Nanobody substitutions against a DUF3293 domain-containing protein

Our target is a DUF3293 domain-containing protein from Burkholderiales, possibly a single domain of it: MWLLEEQPSRQRQPSPQPEGFLLPESAISPSLIQAYLAADYRVDAELPFTLKVGVFSEPLAHLLQRHQSDCAAYLTACNPLGRDVGDIENAARQAELSRELKGRSLRFIDGVGLDSQSEETQKWPGEVSFLVLGLSLEASRALGRKHEQNALIWCGKDAVPQLVLLR

We start from this nanobody, numbered sequentially along its chain: EVQLVESGGGLVQPGGSLRLSCAASGRTFSLYSFGWFRQAPGQEREFVALIFYSGSLTDYSDSAKGRFTISRDNAKNTVYLQMNSLKPEDTGVYFCAAGRLGSKKWDYWGQGTQVTVSS

The two are predicted to dock like this:
């Protein structure tokens, strides 16, 4: 999953040399992690709802019970490693993810990840995502890494979404 | 490139209704989220309504909730804004905007259509 809030002042360059000049090579930046923690994870269910990291979701709990699922993942194949790859590639990536989920007979619901923008005067369209019921934590990690994502959101039976870092 | 053309604006009395249309051309319509924005003279452009690419998830400003309805017709490549119970405060130029999948900004904008609510 990726929120495009952060334009890295840096790029990731190959590390061709000994130490001393291509630092920092790192996991996900702290500011990007904070953006993921603060984001809105919209779910386009029959009665739409929003997930927040660390906050119990009564609608999600009801959805899990209704479908007899012990867990859920919120993820996307868009914008691998947080890079804006454009709408054509993003559509192809999301279609591939959809096919994989259907091939596993998993139920999933459309969603949109949005930056938290309190006090902003402008709205923006967000990042297409899926809420996938019954996708275990390990299967979620594997799928997120396959699609080159920095992170995903996952919950167990308690319906409290958690941020899962993949790097 | 996507081109957006708004229509349906005009002069209407308070309490009246208008339906704005936004015709989109150039690229696959179903891959975009769409928004309506408005701007009164001397004011900043403000958000009115948003419909996501999926078609059923929408969002509205506080001033639009309960009075305005955004919808889309993928077969006609058109987005609509049904505006009911119009007030003088709704007067302004209304712009349609489109955002690509995965974008955090509105990539394309129309030129706008004037809505005037006046006795």
């Amino acid at each position: 999953m990726w929120l495009l809030e952060e334009q890295p002042s840096r790029q990731r360059q190959p590390s061709p040399q000994p130490e001393g000049f291509l630092l920092p090579e790192s996991a996900i930046s702290p500011s990007l992690i904070q953006a993921y923690l603060a984001a809105d994870y919209r779910v386009d269910a029959e009665l739409p709802f929003t997930l927040k990291v660390g906050v119990f979701s009564e609608p999600l709990a009801h959805l899990l019970q209704r479908h007899q699922s012990d867990c859920a993942a919120y993820l996307t194949a868009c914008n691998p490693l947080g890079r804006d790859v454009g709408d054509i590639e993003n559509a192809a990536r999301q279609a591939e993810l959809s096919r994989e989920l259907k091939g596993r007979s998993l139920r999933f619901i459309d969603g949109v990840g949005l930056d938290s923008q309190s006090e902003e005067t402008q709205k923006w369209p967000g990042e297409v995502s899926f809420l996938v019921l019954g996708l275990s934590l390990e299967a979620s990690r594997a799928l997120g890494r396959k699609h080159e994502q920095n992170a995903l959101i996952w919950c167990g039976k308690d319906a409290v979404p958690q941020l899962v870092l993949l790097r | 490139e996507v081109q957006l053309v708004e229509s349906g604006g005009g002069l209407v009395q308070p309490g009246g209704s208008l339906r704005l249309s936004c015709a989109a051309s150039g690229r696959t319509f179903s891959l975009y989220s769409f928004g309506w924005f408005r701007q009164a003279p001397g004011q900043e452009r403000e958000f009115v309504a948003l419909i996501f690419y999926s078609g059923s998830l929408t969002d509205y400003s506080d001033s639009a909730k309960g009075r305005f309805t955004i919808s889309r017709d993928n077969a006609k490549n058109t987005v609509y804004l049904q505006m009911n119970s119009l007030k003088p405060e709704d007067t302004g130029v209304y712009f349609c905007a489109a955002g690509r999948l995965g974008s955090k900004k509105w990539d394309y904008w129309g030129q706008g259509t004037q809505v005037t609510v006046s006795s």

The site on the target includes a helix bearing D87, I88, N90 and A91, strands carrying R42, V112, L114 and V128, and loops carrying D44, N79, D84 and the stretch from K123 to G126. The binder's CDR1 meets the helix, CDR2 lies against the strands and D44, and CDR3 reaches both helix and loops. Every structure and binding effect here is computed rather than measured.

Trial 1. We begin with G102L, at a CDR3 glycine whose backbone hydrogen-bonds to target N79. It ranks far worse than the starting design, which remains the current lead. No reliable pose emerges. Possibly the loop has no room for leucine, or needs a backbone shape that only glycine adopts easily.

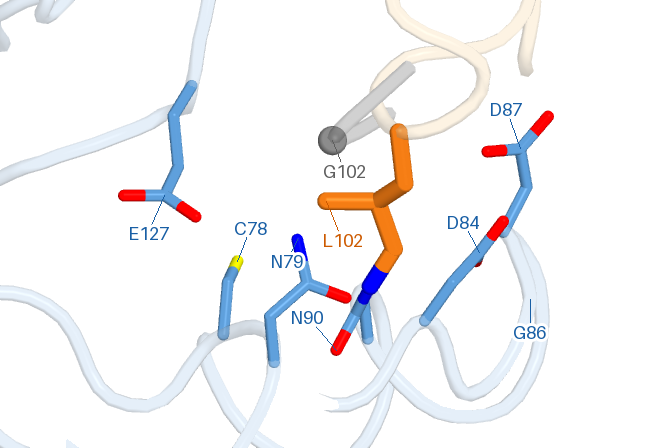
G102L near target N79, D84 and N90, with the old residue in gray, the new in orange and the target in blue. Here and below, any dashes link polar atoms that lie close in one sampled model; the text goes by what most predictions agree on, which may be fewer bonds.

Trial 2. K104A shortens a CDR3 lysine that rests against target L4. The calculation disfavors it, and we keep the lysine. The variant cannot be placed with confidence, so we can only infer that the long chain or its charge is useful against this acidic target surface.

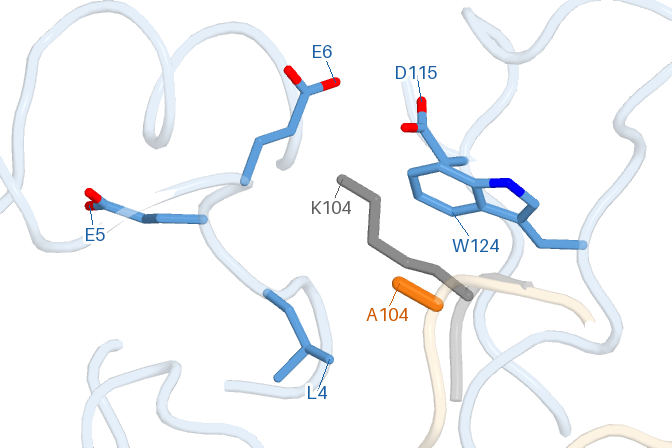
K104A with target L4, D115 and W124.

Trial 3. Two CDR2 substitutions come together, F52G and L57Y. F52 packs against target V112, L114 and P125, while L57 lies on R42, D44, P48 and V112. The pair scores below the current lead and is dropped. The pose is uncertain; removing one ring may uncover a hydrophobic patch, and adding another may cause crowding, but we cannot separate the two.

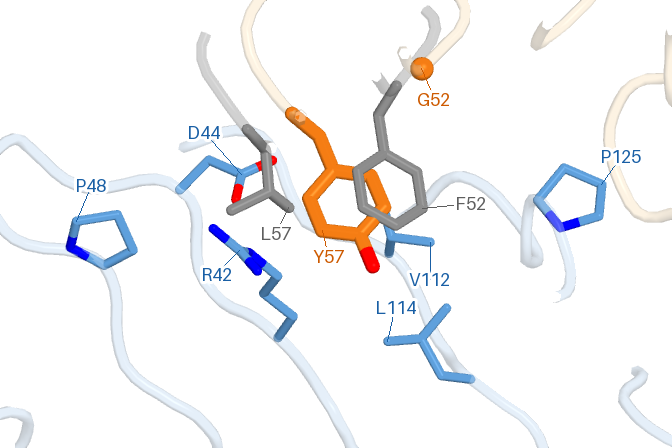
F52G and L57Y with target R42, P48, V112, L114 and P125.

Trial 4. L101G removes a CDR3 side chain that touches target A91 and V128, at a position whose backbone bonds to N90. This is predicted to stabilize the complex, and it becomes the current lead. The glycine only grazes the target, but binder G102 gains a backbone-to-backbone hydrogen bond with target G126, and binder S54 now packs against target D44. Less bulk probably lets the loop settle closer.

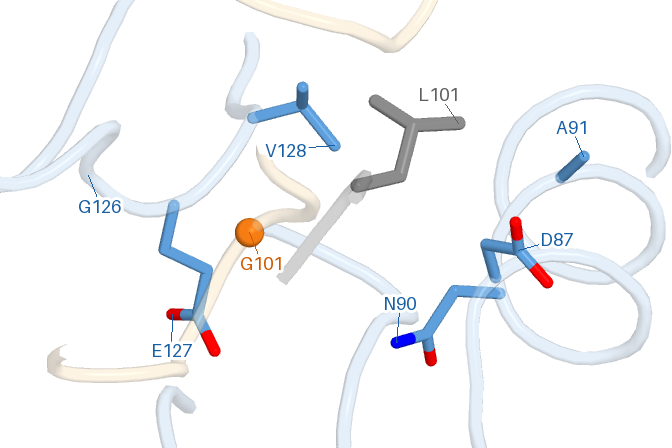
L101G with target N90, A91, G126 and V128.

Trial 5. Next door, R100S replaces an arginine that leans on target D87. The variant ranks better, and we carry it forward. Serine still touches D87, and binder Y108 gains a hydrogen bond to it, although binder D62 loses its backbone bond to target E120. A shorter, neutral side chain may give the tyrosine access to the carboxylate.

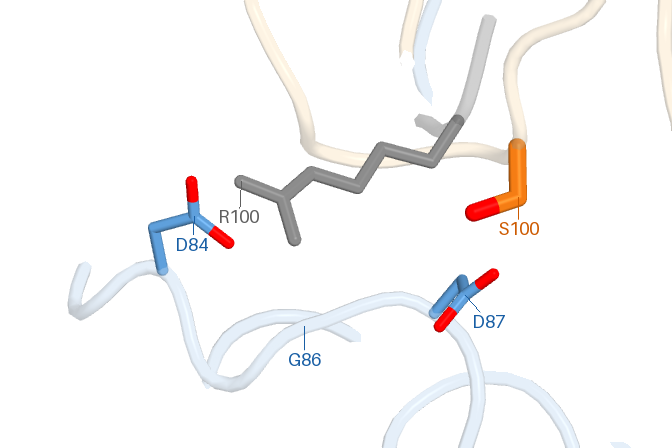
R100S with target D84, G86 and D87.

Trial 6. In CDR2, Y53 covers target D110, V112 and V128 and hydrogen-bonds to the backbone of G111 and S129. What does Y53R do? It is expected to hurt, so tyrosine stays. Arginine retains only the V128 contact, and binder S56 loses a backbone bond to target D44. Despite small gains elsewhere, a flexible cation seems a poor replacement for a ring that both packs and bonds.

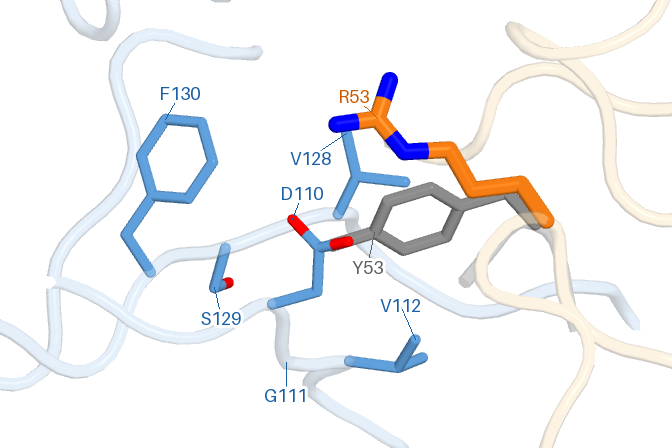
Y53R with target D110, G111, V112, V128 and S129.

Trial 7. D107R reverses the charge of a CDR3 aspartate lying close to the similarly charged target D87. It scores about level with the current lead and is not adopted. The arginine hardly reaches D87 and forms no salt bridge, which suggests that charge at this position matters little.

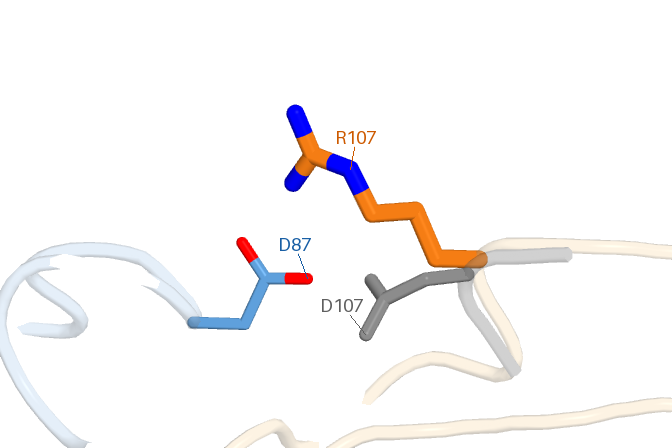
D107R beside target D87.

Trial 8. G101K and S103I enlarge two CDR3 residues. The glycine's backbone now bonds to target N90, and the serine brushes D84, W124 and P125. The calculation strongly disfavors the pair, and neither is kept. There is no dependable pose. Crowding at 101 would agree with the gain from removing leucine, but the isoleucine could also be responsible.

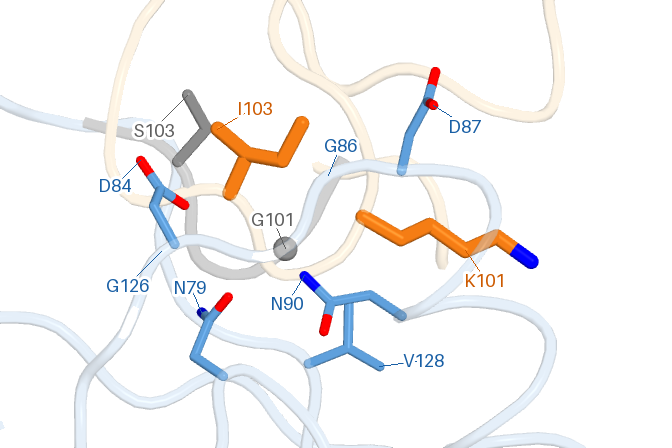
G101K and S103I with target N79, D84, N90 and G126.

Trial 9. In CDR1, S33 sits against target P125 and hydrogen-bonds to its backbone. With S33D, the design scores far below the current lead, so we retain serine. No convincing pose is found. The likely difficulty is that aspartate cannot donate a hydrogen bond to a backbone carbonyl, and would bury a charge beside it.

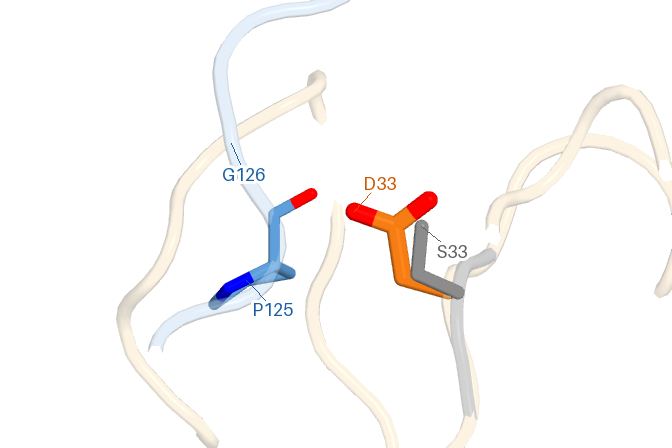
S33D laid onto the earlier design's pose, with target P125 and G126.

Trial 10. S100D changes the serine that touches target D87. It is predicted to destabilize the complex greatly and is set aside. We get no trustworthy pose, but repulsion between neighboring carboxylates is a plausible cause. So far, neutral serine does better here than either charged residue.

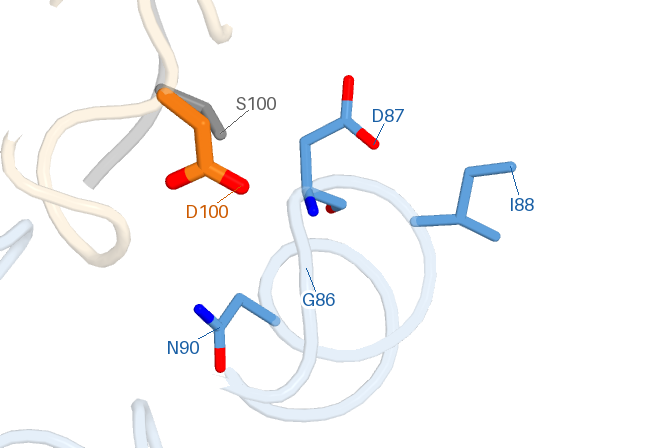
S100D laid onto the earlier design's pose, with target D87, I88 and N90.

Trial 11. F52H puts a smaller, polar ring where phenylalanine meets target V112, L114 and P125. The result ranks worse, leaving the current lead unchanged. Histidine keeps the V112 and L114 contacts, and trades packing on P125 for a hydrogen bond to its backbone. That bond apparently does not repay the loss of hydrophobic cover.

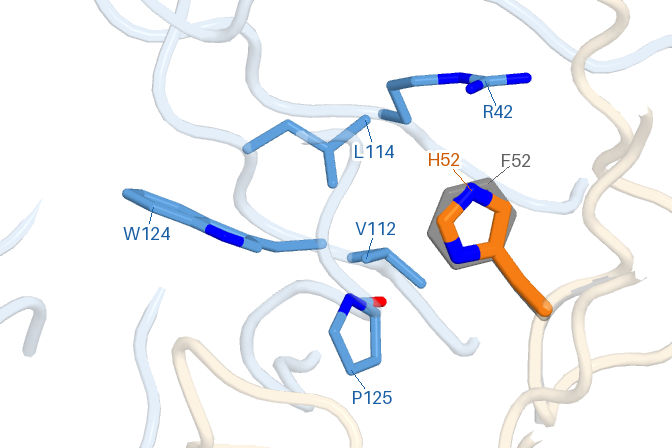
F52H with target V112, L114 and P125.

Trial 12. Y53N shrinks the tyrosine that spans target D110, V112 and V128 and bonds to the G111 and S129 backbone. This is disfavored by the calculation, and we discard it. Asparagine merely skims V128 and makes neither bond, though binder R27 gains a salt bridge with target D87. As with arginine, the ring's shape and reach seem to be missed.

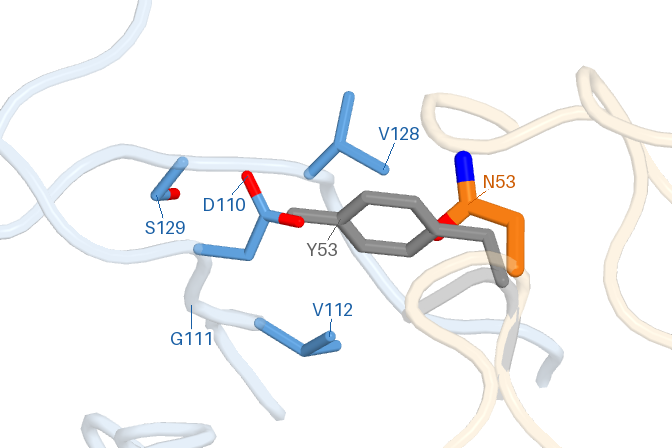
Y53N with target G111, V112, V128 and S129.

Trial 13. S54T adds a methyl group to a CDR2 serine that hydrogen-bonds to target D44 and packs against D44 and D110. The variant scores below the current lead and goes no further. Threonine makes the same contacts, so they do not explain the result; perhaps its branch fits this turn poorly.

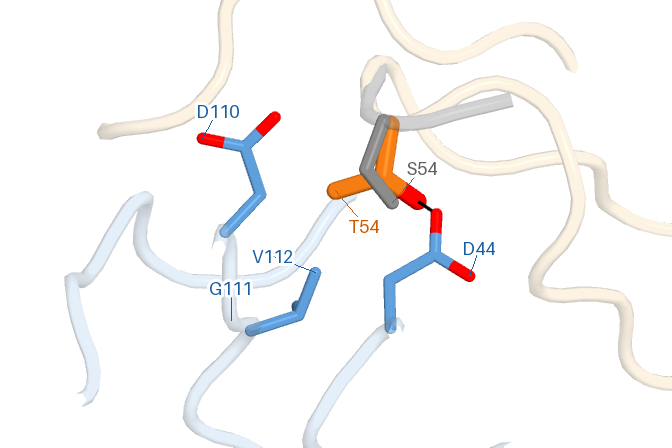
S54T with target D44 and D110.

Trial 14. At the same serine between target D44 and D110, we try S54M. It is expected to hurt, and serine stays. Methionine touches D110 but cannot keep the D44 bond. Binder G101 gains a backbone bond to target V128, yet binder Y53 and S56 lose bonds to target S129 and D44, respectively. Both substitutions at 54 point to a preference for a small hydroxyl side chain.

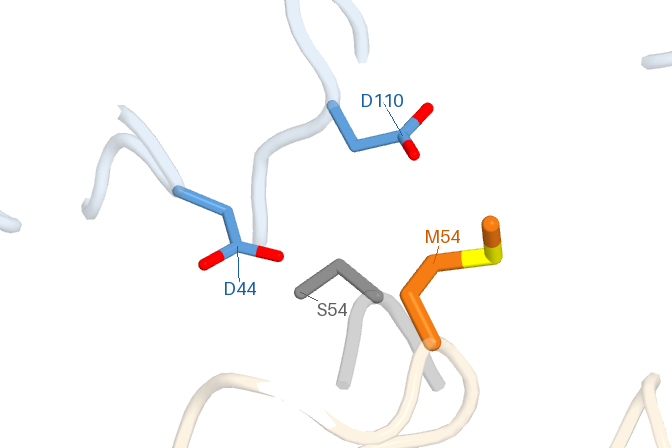
S54M between target D44 and D110.

Trial 15. K105F replaces a CDR3 lysine that only lightly touches target W124 and P125. It ranks worse and is not retained. The ring just brushes target D84 and P125, and contacts gained elsewhere do not explain the decline. It may give up a useful positive charge near D84 without finding a hydrophobic surface.

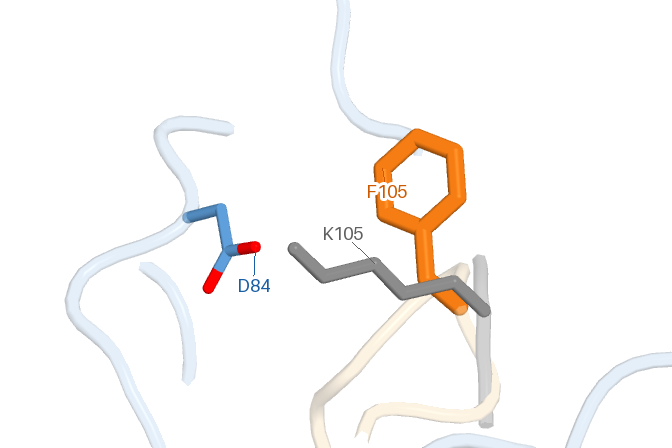
K105F near target D84.

Trial 16. S56G trims a CDR2 serine that bonds to target D44 through both backbone and side chain. The calculation favors it, giving us a new current lead. The backbone bond survives, and binder L57, L31 and Y32 gain packing on target V43, A91 and D87, respectively. Glycine may ease the turn enough to outweigh the lost hydroxyl.

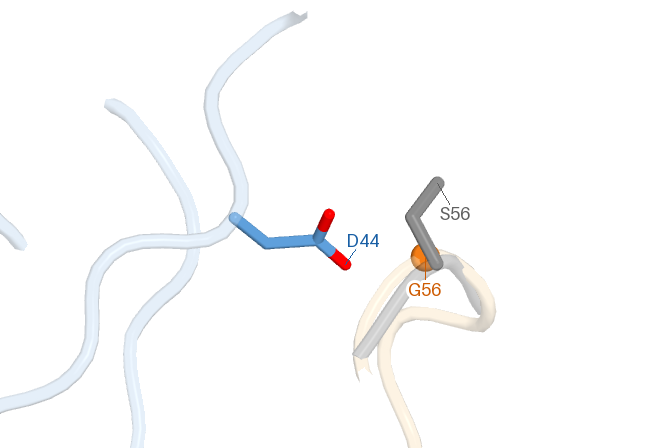
S56G beside target D44.

Trial 17. S100Q and S103A change two CDR3 serines. S100 now only grazes target D87, P125, G126 and V128, while S103 hydrogen-bonds to D84. Together they are predicted to stabilize the complex, and both are kept. Glutamine packs on target A91 and bonds to its backbone, whereas alanine makes no lasting contact. Binder K105 gains a salt bridge with target D84, and binder D107 and Y108 pack against target D87. Glutamine may add reach without charge, and alanine may free D84 for the lysine, but neither is tested alone.

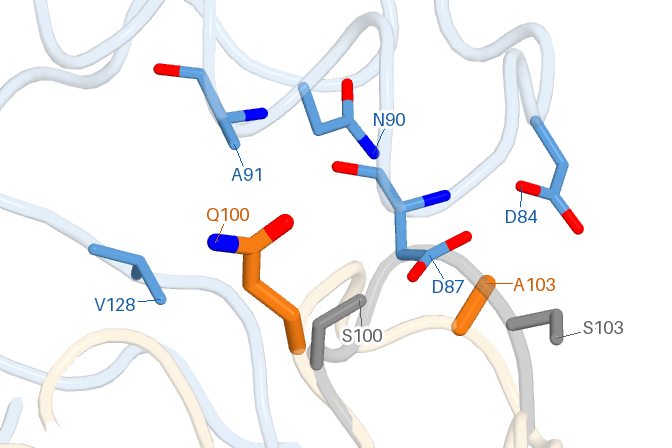
S100Q and S103A with target D84, D87 and A91.

The best design overall carries S56G, R100Q, L101G and S103A. It ranks far better than the start, and its interface is predicted with confidence: EVQLVESGGGLVQPGGSLRLSCAASGRTFSLYSFGWFRQAPGQEREFVALIFYSGGLTDYSDSAKGRFTISRDNAKNTVYLQMNSLKPEDTGVYFCAAGQGGAKKWDYWGQGTQVTVSS

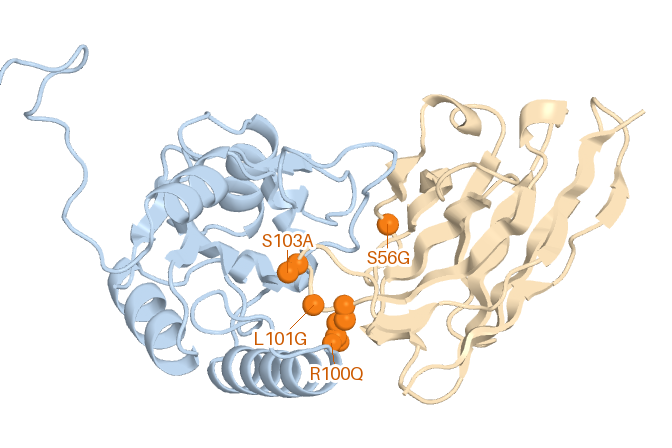
The whole final complex, with the target in pale blue, the binder in pale orange and side chains that differ from the start as orange spheres.

So what does this target want? In CDR2, the predictions favor phenylalanine at 52 over target V112, L114 and P125, and tyrosine at 53, packing on the strands while bonding to their backbone. Around target D44 they favor small residues, serine at 54 and glycine at 56. In CDR1, they prefer serine to aspartate at 33, against target P125.

In CDR3, they favor a neutral polar residue at 100, near the target helix, and glycines at 101 and 102, whose backbones bond to target N79 and G126 in the final model. Lysines are preferred at 104 and 105, where they pair with target D115 and D84. Binder D59 bridges target R42 and K123, binder W106 lies along target K123 to P125, and binder Y32 and Y108 bond to target D87, though none of these four is varied.

The predictions argue against bulk at 54, 101 and 102, acidic side chains at 33 and 100, and polar replacements for the rings at 52 and 53. They favor a binder whose loops stay small enough to approach closely, with aromatic rings covering the target's hydrophobic patches.